Engineer: The target is a CN hydrolase domain-containing protein from Clostridia.

Target sequence: MSIIKKVKKIGIQTILKRLYSPRPLEQHIQKDMKSKKQKVEAFIDKELTFDKDKIIAAAIQVNLQLHKSTIEYYEHMKLLTEKAVNKGAQLITFPENIHFLLLGIIPMFEKQLNKEKSFIKQGSSNEMREQFFLLGPYIEKIFDLTFSTLARKYQVYIMAGSITVPVGNQISNIAYLYDPSGKCLGTQRKLHATPLEEGFGLDVGNELNVISLPFGKIAFPVCMDATYFETFYLAREQGADIVVIPIANNEEYDFYKAFRGTWHRVQEARVFGIKSALVGKMGDLVFTGKSGIFAPIDLTPQKDGVIQEAQTYDKEEIVVGEVDLATLRTYREEDPLLSDSNQELYDKYLSLYNPL

Starting minibinder: MSREEIREELDEVLEWAAWAHERTDDPELRQVIFDGPLELLLVSYEQRPDRELFEEQKGKVREFFRERGEDFDESFREFLRRRQ

This is the structural model for those sequences.
């Protein structure tokens, strides 16, 4: 690489790290939290009286708007959170790869993305990998500042979707859960990589985590994980009541493909399912999906497995619905998981479960 | 590196700097953004001492500064002083 090109590269990297500096956002948050002190106290009183056996959940369908600053990103997430809270939400969920909205901070990002769209078919480029490793820690900090603050500000649980970031020498897609104090209660690494993610060497997880909340137990596997039968079964065996699926599907919307995921899995596992979709365009990539709240058929108002679902697959929406955990527990007592199954059959053929 | 390759590198840096400048109001970061073209201008001359090309490219950088309300001559002198 010529000295001229090396100087250009170093200069660009220096500026990128500064554009993603967390300090402007930290200062903005300090101002925002001071001005909202009395409103936060009112939200705290409201949250302390919620029914532990019945909660209101929101699945946020986020429009992929490429923000030019960390503050614009924060304000967009804040607006969506506030709208959900105003509808009574106590658990708010966001889509897979919610950090994509931060990529607009990179000058000429879409022009660069279009130039490099074929690198995945030929393997990862060194420039793309270097960019993930350079910017990943900054993006992760901005993400954490944003959702930790919003969970505390509005006194709600937030499953903040997922972000794709470097971890050591590898790249992972990780989902995060925040409590009303702004503490991260736990994470979930994506368990099943898509072909695209395999192409840049995504490091998949090997554990499905279930976390206890005051109203029930929650798991939050990511996108592709829901298409595998064992994901919801393993969550339920660990006692999950709610399974949240953040998604970002780069595909034309297809009802039947969506039908095979969360809706279907909640019938088998007898859990609530919450799906939050990233929608919109990023260069040539087009994301679609209908966010929704799903349950076993008999527990839904129309007996169709849907508590509430988005009207669109390509526009920003906030899907709000009631999650009645007491009714679920009664339902499970009347129809226990695998109570009518042939356990001897499962025991005999368990080894076939690991075909690779 | 050919004269045309040097033109292409500076043109690209100026385009990138213009976009970066729009993404921040921070004066310290904007100064770093302005330093990029200045550094490339000097390094290009150090690698290829071509006075005609240097004056041509300097004109482009001067215009970039003027469009953004910055005094190129003062900035360039200060930059040269810092580089020693």
């Amino acid at each position: 690489m010529s000295i001229i090109k090396k100087v250009k590269k170093i200069g660009i990297q220096t500026i990128l790290k500064r554009l993603y500096s967390p300090r402007p956002l930290e200062q903005h948050i300090q101002k925002d939290m001071k001005s909202k002190k009395q409103k936060v106290e009112a939200f705290i009183d409201k949250e302390l009286t919620f029914d532990k056996d019945k909660i209101i959940a929101a699945a946020i369908q986020v429009n992929l708007q490429l923000h030019k600053s960390t503050i614009e990103y924060y304000e967009h997430m804040k607006l969506l959170t506030e709208k959900a809270v105003n509808k009574g939400a106590q658990l708010i969920t966001f889509p897979e790869n919610i950090h994509f909205l931060l990529l607009g901070i990179i000058p000429m990002f879409e022009k660069q993305l279009n130039k490099e769209k074929s690198f995945i078919k030929q393997g990862s480029s060194n420039e793309m990998r270097e960019q993930f490793f350079l910017l990943g820690p900054y993006i992760e900090k901005i993400f954490d500042l944003t959702f930790s603050t919003l969970a505390r500000k509005y006194q709600v649980y937030i499953m903040a979707g997922s972000i794709t970031v470097p971890v050591g020498n590898q790249i992972s897609n990780i989902a995060y859960l925040y409590d009303p104090s702004g503490k991260c209660l736990g994470t979930q690494r994506k368990l099943h990589a898509t072909p695209l993610e395999e192409g840049f060497g995504l490091d998949v997880g090997n554990e499905l985590n279930v976390i206890s909340l005051p109203f029930g137990k929650i798991a939050f596997p990511v996108c592709m994980d829901a298409t595998y039968f064992e994901t919801f079964y393993l969550a339920r065996e660990q006692g999950a009541d709610i399974v949240v699926i953040p998604i970002a599907n780069n595909e034309e919307y297809d009802f039947y493909k969506a039908f095979r995921g969360t809706w279907h899995r909640v019938q088998e596992a007898r859990v609530f399912g919450i799906k939050s979709a990233l929608v919109g365009k990023m260069g040539d990539l087009v994301f679609t999906g209908k966010s929704g709240i799903f349950a076993p058929i008999d527990l839904t108002p129309q007996k169709d497995g849907v508590i509430q679902e988005a009207q669109t697959y390509d526009k920003e929406e906030i899907v709000v619905g009631e999650v009645d955990l007491a009714t679920l527990r009664t339902y499970r007592e009347e129809d226990p998981l695998l109570s009518d199954s042939n356990q001897e059959l499962y025991d005999k053929y368990l080894s076939l479960y690991n075909p690779l | 590196m050919s004269r045309e390759e040097i033109r292409e590198e500076l043109d690209e840096v100026l385009e990138w700097a213009a976009w970066a400048h729009e993404r921040t109001d921070d004066p310290e970061l904007r100064q770093v953004i302005f330093d990029g073209p200045l550094e490339l201008l000097l390094v290009s001359y150090e690698q290829r001492p071509d006075r005609e090309l240097f004056e041509e490219q300097k004109g482009k950088v001067r215009e970039f500064f003027r469009e953004r309300g910055e005094d190129f001559d003062e900035s360039f002198r200060e930059f040269l002083r810092r580089r020693q």

Analyst: All structures and binding outcomes here are computed predictions, with no measurements behind them.

Engineer: The first candidate combines Arg23Leu and Thr24Met. Binder Arg23, in helix 1, hydrogen-bonds to the backbone of target Gly104 and Ile105, rests against Ile105 and Pro107, and lies near the similarly charged Lys68. Thr24, in the following loop, grazes target Leu19. Should the binder keep, gain or lose binding?

Analyst: It is predicted to lose a great deal, and no reliable bound arrangement emerges. Leucine's side chain cannot make arginine's hydrogen bonds, which may matter, but either change could be responsible.

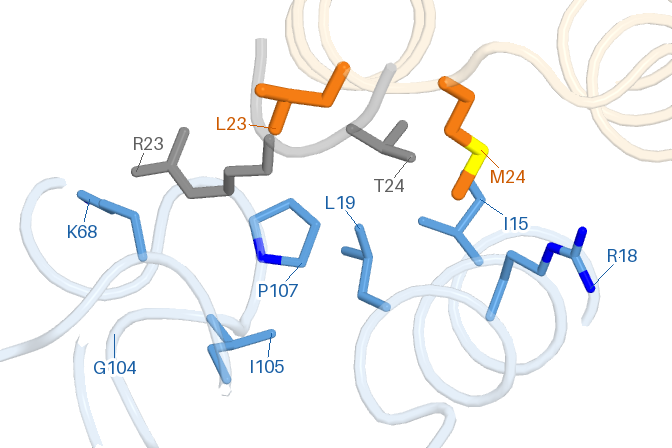
Arg23Leu and Thr24Met near target Leu19, Lys68, Gly104, Ile105 and Pro107, with old side chains gray, new ones orange and target residues blue. Here and below, any dashes link polar atoms that lie close in one sampled model; a bond that most other predictions lack is treated as absent in the text.

Engineer: Binder Gly36, in helix 2, has no consistent contact with the target. Would binding be better or worse after Gly36Phe?

Analyst: Much worse, according to the prediction. The binder cannot be placed with confidence, so there are no contacts to explain why the ring fares badly in this sequence.

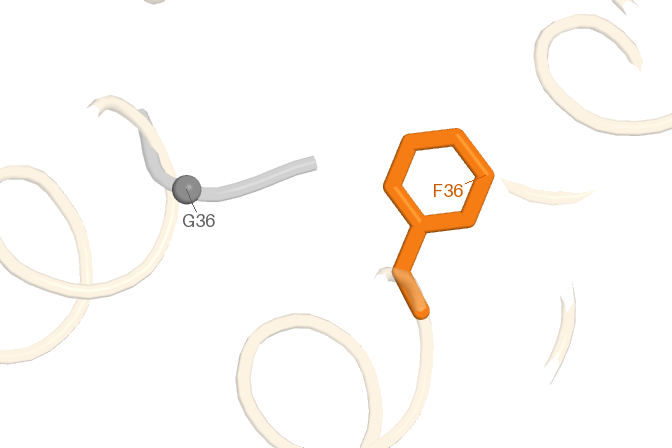
Gly36Phe overlaid on the parent's pose, with no target residue close enough to draw.

Engineer: Binder Met1, at the N-terminus, touches target Ile4 and Lys5, while Gln47 in helix 2 touches target Ile3 and Ile4. Any binding penalty from Met1Tyr with Gln47Met?

Analyst: Yes, a large predicted penalty. The binder's position becomes uncertain, and the effects of the two changes cannot be separated. The starting design remains the parent sequence.

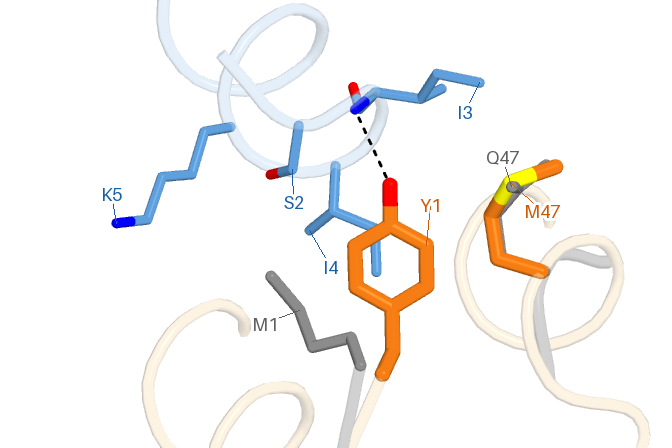
Met1Tyr and Gln47Met with target Ser2, Ile3, Ile4 and Lys5.

Engineer: Binder Trp16, in helix 1, sits against target Ile12, Ile15, Leu16, Pro107 and Met108. Would you expect Trp16Phe to loosen the hold?

Analyst: No, it tightens the modelled hold. Phe16 keeps all those partners except Met108. A smaller ring without the polar indole nitrogen may fit this hydrophobic patch more comfortably. Trp16Phe joins the parent sequence.

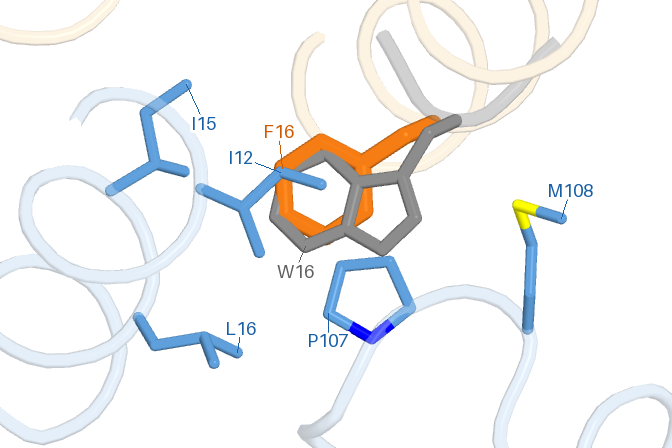
Trp16Phe with target Ile12, Ile15, Leu16, Pro107 and Met108.

Engineer: Binder Arg23 now leans on target Lys68. In helix 2, Leu29 meets target Arg18 and Leu19, and Ile33 meets target Ile15. Do Arg23Gln, Leu29Ile and Ile33Leu together make the binder stick better?

Analyst: No, predicted binding is far worse, with no dependable placement. Glutamine has less reach than arginine, and altered branching could disturb the fit of helix 2, but neither explanation is isolated here.

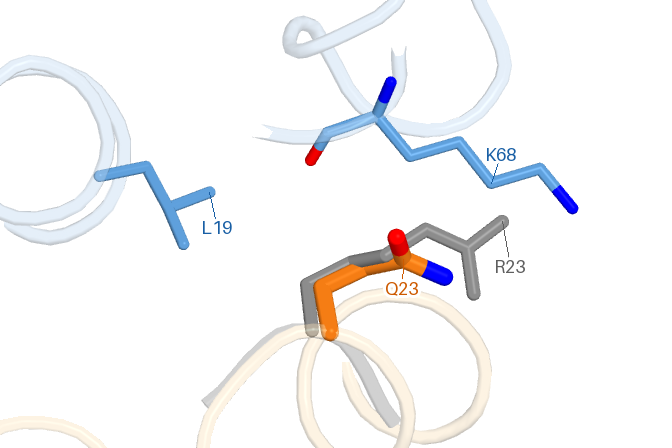
Arg23Gln overlaid on the parent's pose, beside target Leu19 and Lys68.

Engineer: Another candidate carries Leu29Met, Val32Glu and Gln47Met, all in helix 2. Leu29 touches target Arg18 and Leu19, Val32 skims target Thr14, Ile15 and Arg18, and Gln47 touches target Ile3 and Ile4. Is it expected to keep, gain or lose binding?

Analyst: It is expected to lose heavily. Yet Met29 adds target Ile15, Glu32 forms a salt bridge with target Arg18, and Met47 keeps the same neighbours. These contacts do not explain the loss, though placing a charge beside a hydrophobic patch might be costly.

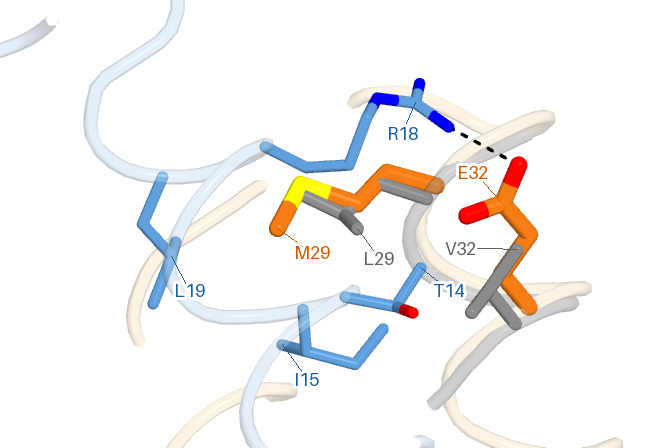
Leu29Met and Val32Glu with target Thr14, Ile15, Arg18 and Leu19.

Engineer: Binder Met1 still touches target Ile4 and Lys5, and Gly36 still lacks a steady partner. Would the binder do better or worse with Met1Glu and Gly36Phe?

Analyst: Better, in the prediction. Glu1 hydrogen-bonds to target Ser2 and touches Ile4, while Phe36 lies across target Lys8, Gly11, Ile12 and Ile15. Binder Leu40 also replaces Glu39 against target Val7. Because Gly11 has no side chain, it plausibly leaves room for a ring.

Gly36Phe alone fares badly in the starting design, so any benefit may depend on Glu1 or on the smaller Phe16, which shares target Ile12 and Ile15 with it. Both changes enter the parent sequence.

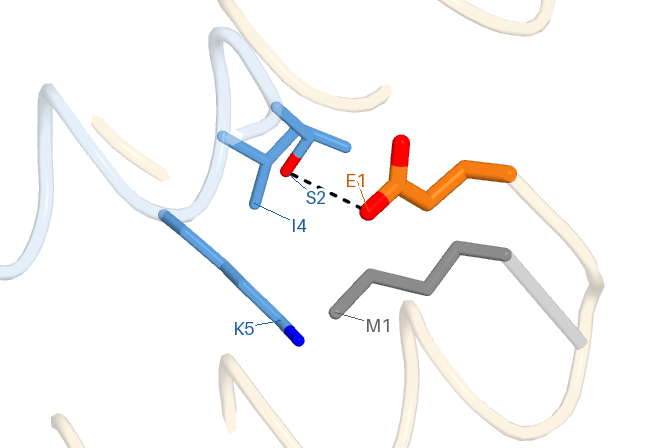
Met1Glu with target Ser2, Ile4 and Lys5.

Engineer: In this parent sequence, Arg23 contacts target Lys68 and Ile105 and hydrogen-bonds to the backbone of Gly104 and Ile105. Any penalty from Arg23Trp?

Analyst: None; it is a predicted bonus. Trp23 preserves those contacts and adds target Pro107, which binder Trp19 lets go. The gain may come from retaining the hydrogen bonds while removing a positive charge beside Lys68. Arg23Trp is carried forward.

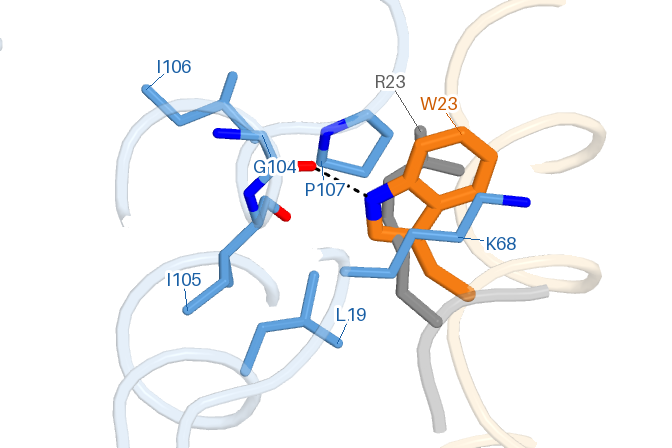
Arg23Trp with target Lys68, Gly104, Ile105 and Pro107.

Engineer: Would you expect Trp23Arg with Ser44Leu to loosen the hold? Trp23 has the contacts you just described, and binder Ser44, in helix 2, only brushes target Ile4.

Analyst: Yes, the computed hold loosens. Arg23 lacks the hydrogen bond to target Ile105 and cedes Pro107 to binder Trp19, while Leu44 still hardly reaches Ile4. Binder Glu1 loses its packing against target Ile4, as do Glu9 and Leu40 against target Lys8. The cost could arise at either site, and the parent sequence keeps Trp23 and Ser44.

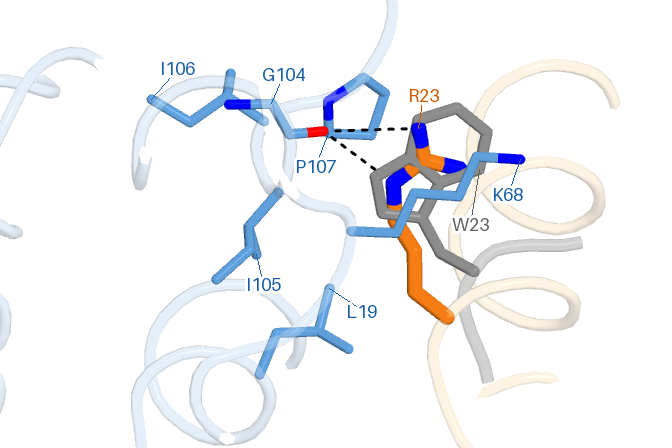
Trp23Arg with target Lys68, Gly104, Ile105 and Pro107.

Engineer: Binder Trp19, in helix 1, touches target Met108. Trp23 engages target Lys68, Gly104, Ile105 and Pro107, and Val32 grazes target Thr14, Ile15 and Arg18. Does combining Trp19Gln, Trp23Arg and Val32Ile make the binder stick better?

Analyst: Yes, it improves predicted binding. Gln19 rests on target Pro107 and Met108 and hydrogen-bonds to the Met108 backbone. Arg23 bonds to the backbone of both Gly104 and Ile105 and touches target Leu19, Lys68 and Pro107, despite the like charge. Ile32 stays marginal.

A slimmer, polar residue at 19 may let both it and arginine settle against the target loop, although no single change can take the credit. All three pass into the parent sequence.

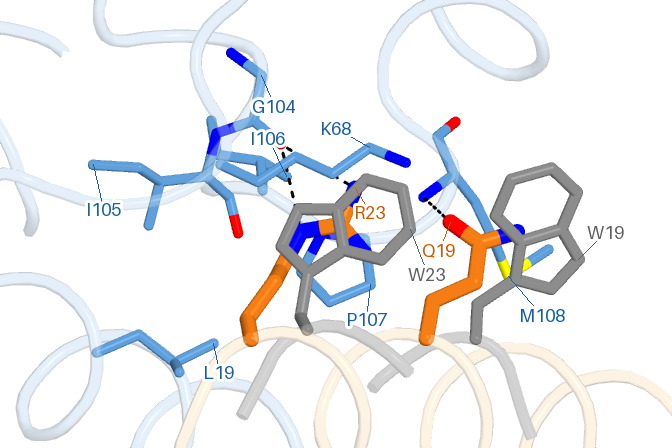
Trp23Arg and Trp19Gln with target Leu19, Lys68, Gly104, Ile105, Pro107 and Met108.

Engineer: Binder Gln47 lies against target Ile3 and Ile4. Is Gln47Arg likely to keep, gain or lose binding?

Analyst: It is predicted to keep it. Arg47 touches the same isoleucines, probably because its carbon stem serves as well as glutamine's. The parent sequence retains Gln47.

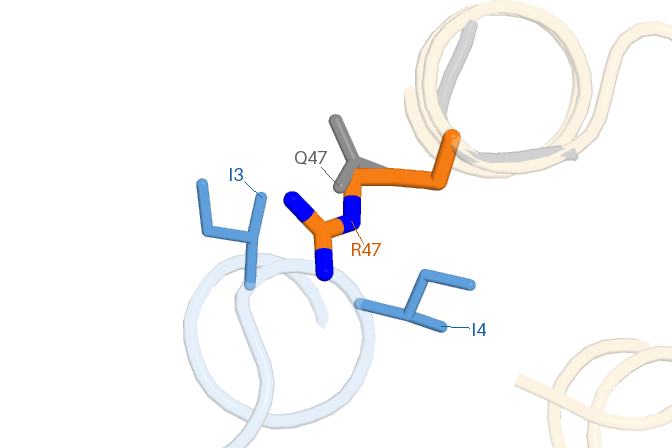
Gln47Arg with target Ile3 and Ile4.

Engineer: Binder Glu9, in helix 1, contacts target Ile4, Lys5 and Lys8, forming a salt bridge with Lys8. Better or worse after Glu9Leu?

Analyst: Neither; modelled binding is similar. Leu9 keeps those neighbours without the salt bridge, and binder Leu40 slips off target Val7. Hydrophobic packing may offset the lost charge pair, or that pair may contribute little. Glu9 stays.

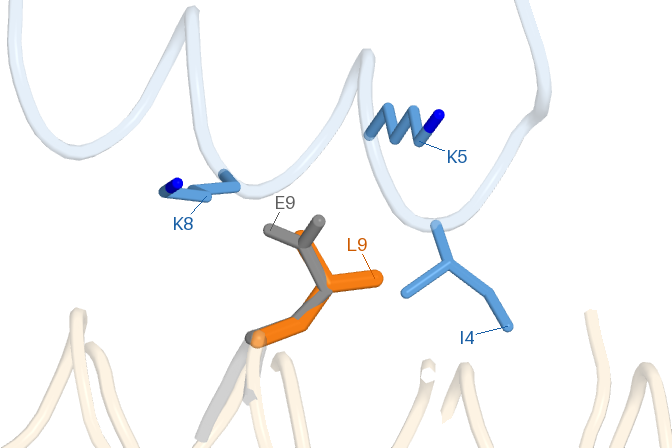
Glu9Leu with target Ile4, Lys5 and Lys8.

Engineer: Any penalty from Glu9Tyr, which replaces the same salt-bridging glutamate with a ring?

Analyst: None predicted, and no bonus either. Tyr9 also touches target Ile4, Lys5 and Lys8. Binder Glu12 gains packing against Lys8, while Leu40 loses target Ile4 and Val7. Position 9 seems to accept quite different side chains that cover this surface. The parent sequence is unchanged.

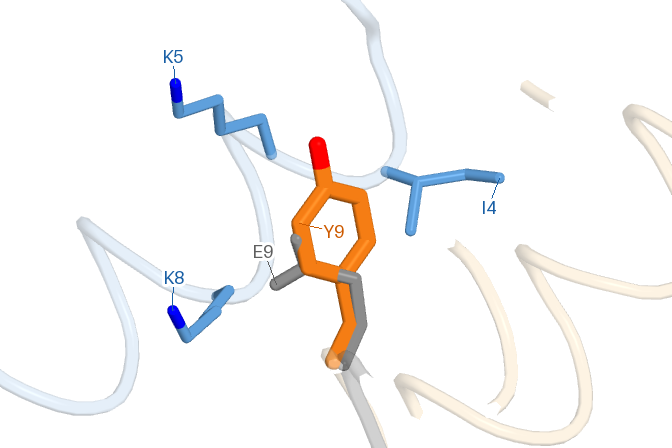
Glu9Tyr with target Ile4, Lys5 and Lys8.

Engineer: Binder Phe36 covers target Lys8, Gly11, Ile12 and Ile15. Would Phe36His loosen the hold?

Analyst: No, the expected hold is about the same. His36 covers those residues and hydrogen-bonds to the backbone of target Val7 and Lys8, and binder Glu39 regains Val7. The new bonds may compensate for a less hydrophobic ring. Phe36 is retained.

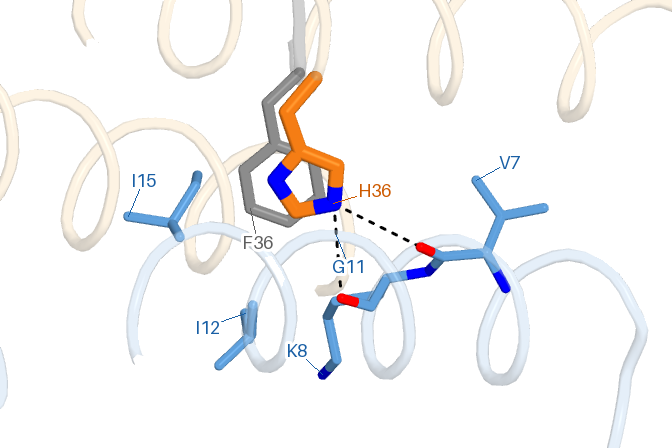
Phe36His with target Val7, Lys8, Gly11, Ile12 and Ile15.

Engineer: Binder Glu12, in helix 1, forms a salt bridge with target Lys8, and Ser44 just reaches target Ile4. Do Glu12Arg and Ser44Asp make the binder stick better?

Analyst: No, computed binding stays roughly where it is. Arg12 puts a positive charge near Lys8, and Asp44 remains peripheral. Binder Ile6 loses target Ile4, and Glu9 loses target Ile4 and Lys5. The Glu12 salt bridge appears dispensable, perhaps because Glu9 still pairs with Lys8. Neither change is kept.

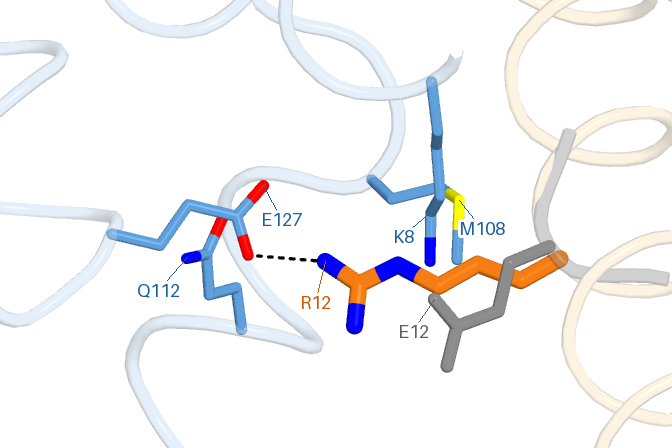
Glu12Arg with target Lys8, Met108, Gln112 and Glu127.

Engineer: In binder helix 2, Glu28 forms a salt bridge with target Arg18, and Val43 touches target Ile4 and Val7. Should Glu28Trp with Val43Phe keep, gain or lose binding?

Analyst: It is expected to keep it. Trp28 lies against Arg18, Phe43 additionally reaches target Ile3, and binder Glu5 hydrogen-bonds to target Ser2. However, binder Asp26 also loses its salt bridge to Arg18, and Gln47 loses target Ile4. Gains and losses plausibly cancel, and the parent sequence stands.

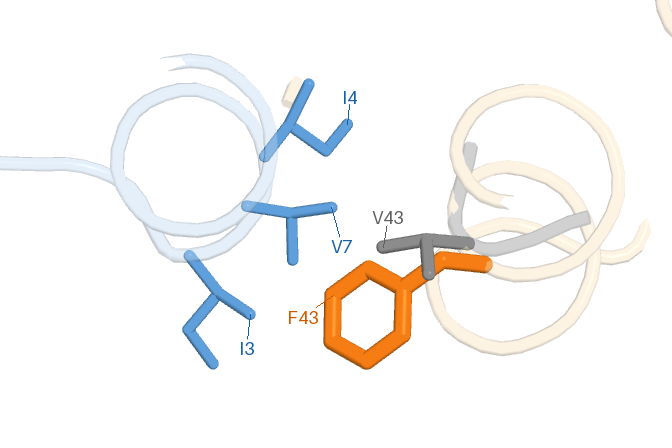
Val43Phe with target Ile3, Ile4 and Val7.

Engineer: Which design comes out best overall?

Analyst: The one carrying Met1Glu, Trp16Phe, Trp19Gln, Val32Ile and Gly36Phe. It is predicted to bind far better than the starting design, with a confidently modelled interface.

Its sequence: ESREEIREELDEVLEFAAQAHERTDDPELRQIIFDFPLELLLVSYEQRPDRELFEEQKGKVREFFRERGEDFDESFREFLRRRQ

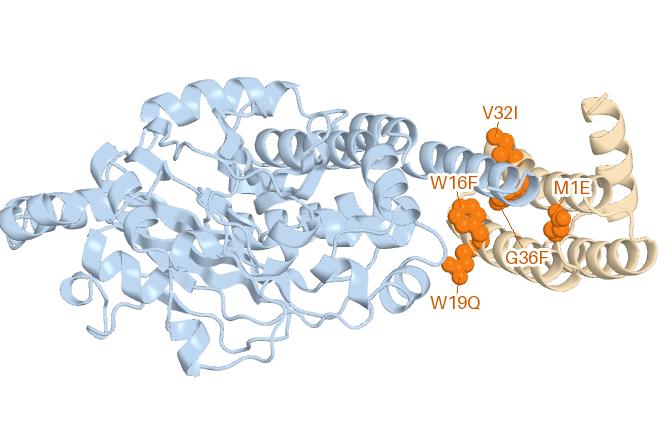
The whole final complex, with the target pale blue, the binder pale orange and side chains that differ from the start as orange spheres.

Engineer: What does this target want from a binder?

Analyst: The predictions favor hydrophobic cover along the target's N-terminal helical stretch. Binder Phe16, preferred over tryptophan, meets target Ile12, Ile15 and Leu16. A ring at 36, phenylalanine or histidine, lies over target Gly11. Binder Leu29 and Ile33 extend the cover on one side, and Leu40 and Val43 on the other.

At the target loop from Gly104 to Met108, they favor side chains that both pack and hydrogen-bond to the backbone: glutamine at 19 with arginine at 23, or tryptophan at 23 when 19 is also tryptophan. Binder acids pair with target Lys8, Arg18 and Lys111, but those at 9, 12 and 28 appear replaceable, and position 47 accepts arginine.

The predictions argue against adding Phe36 alone while Trp16 remains. They also disfavor the combinations containing leucine or glutamine at 23, a replacement for Leu29, or methionine at 47, although none of those changes is assessed on its own.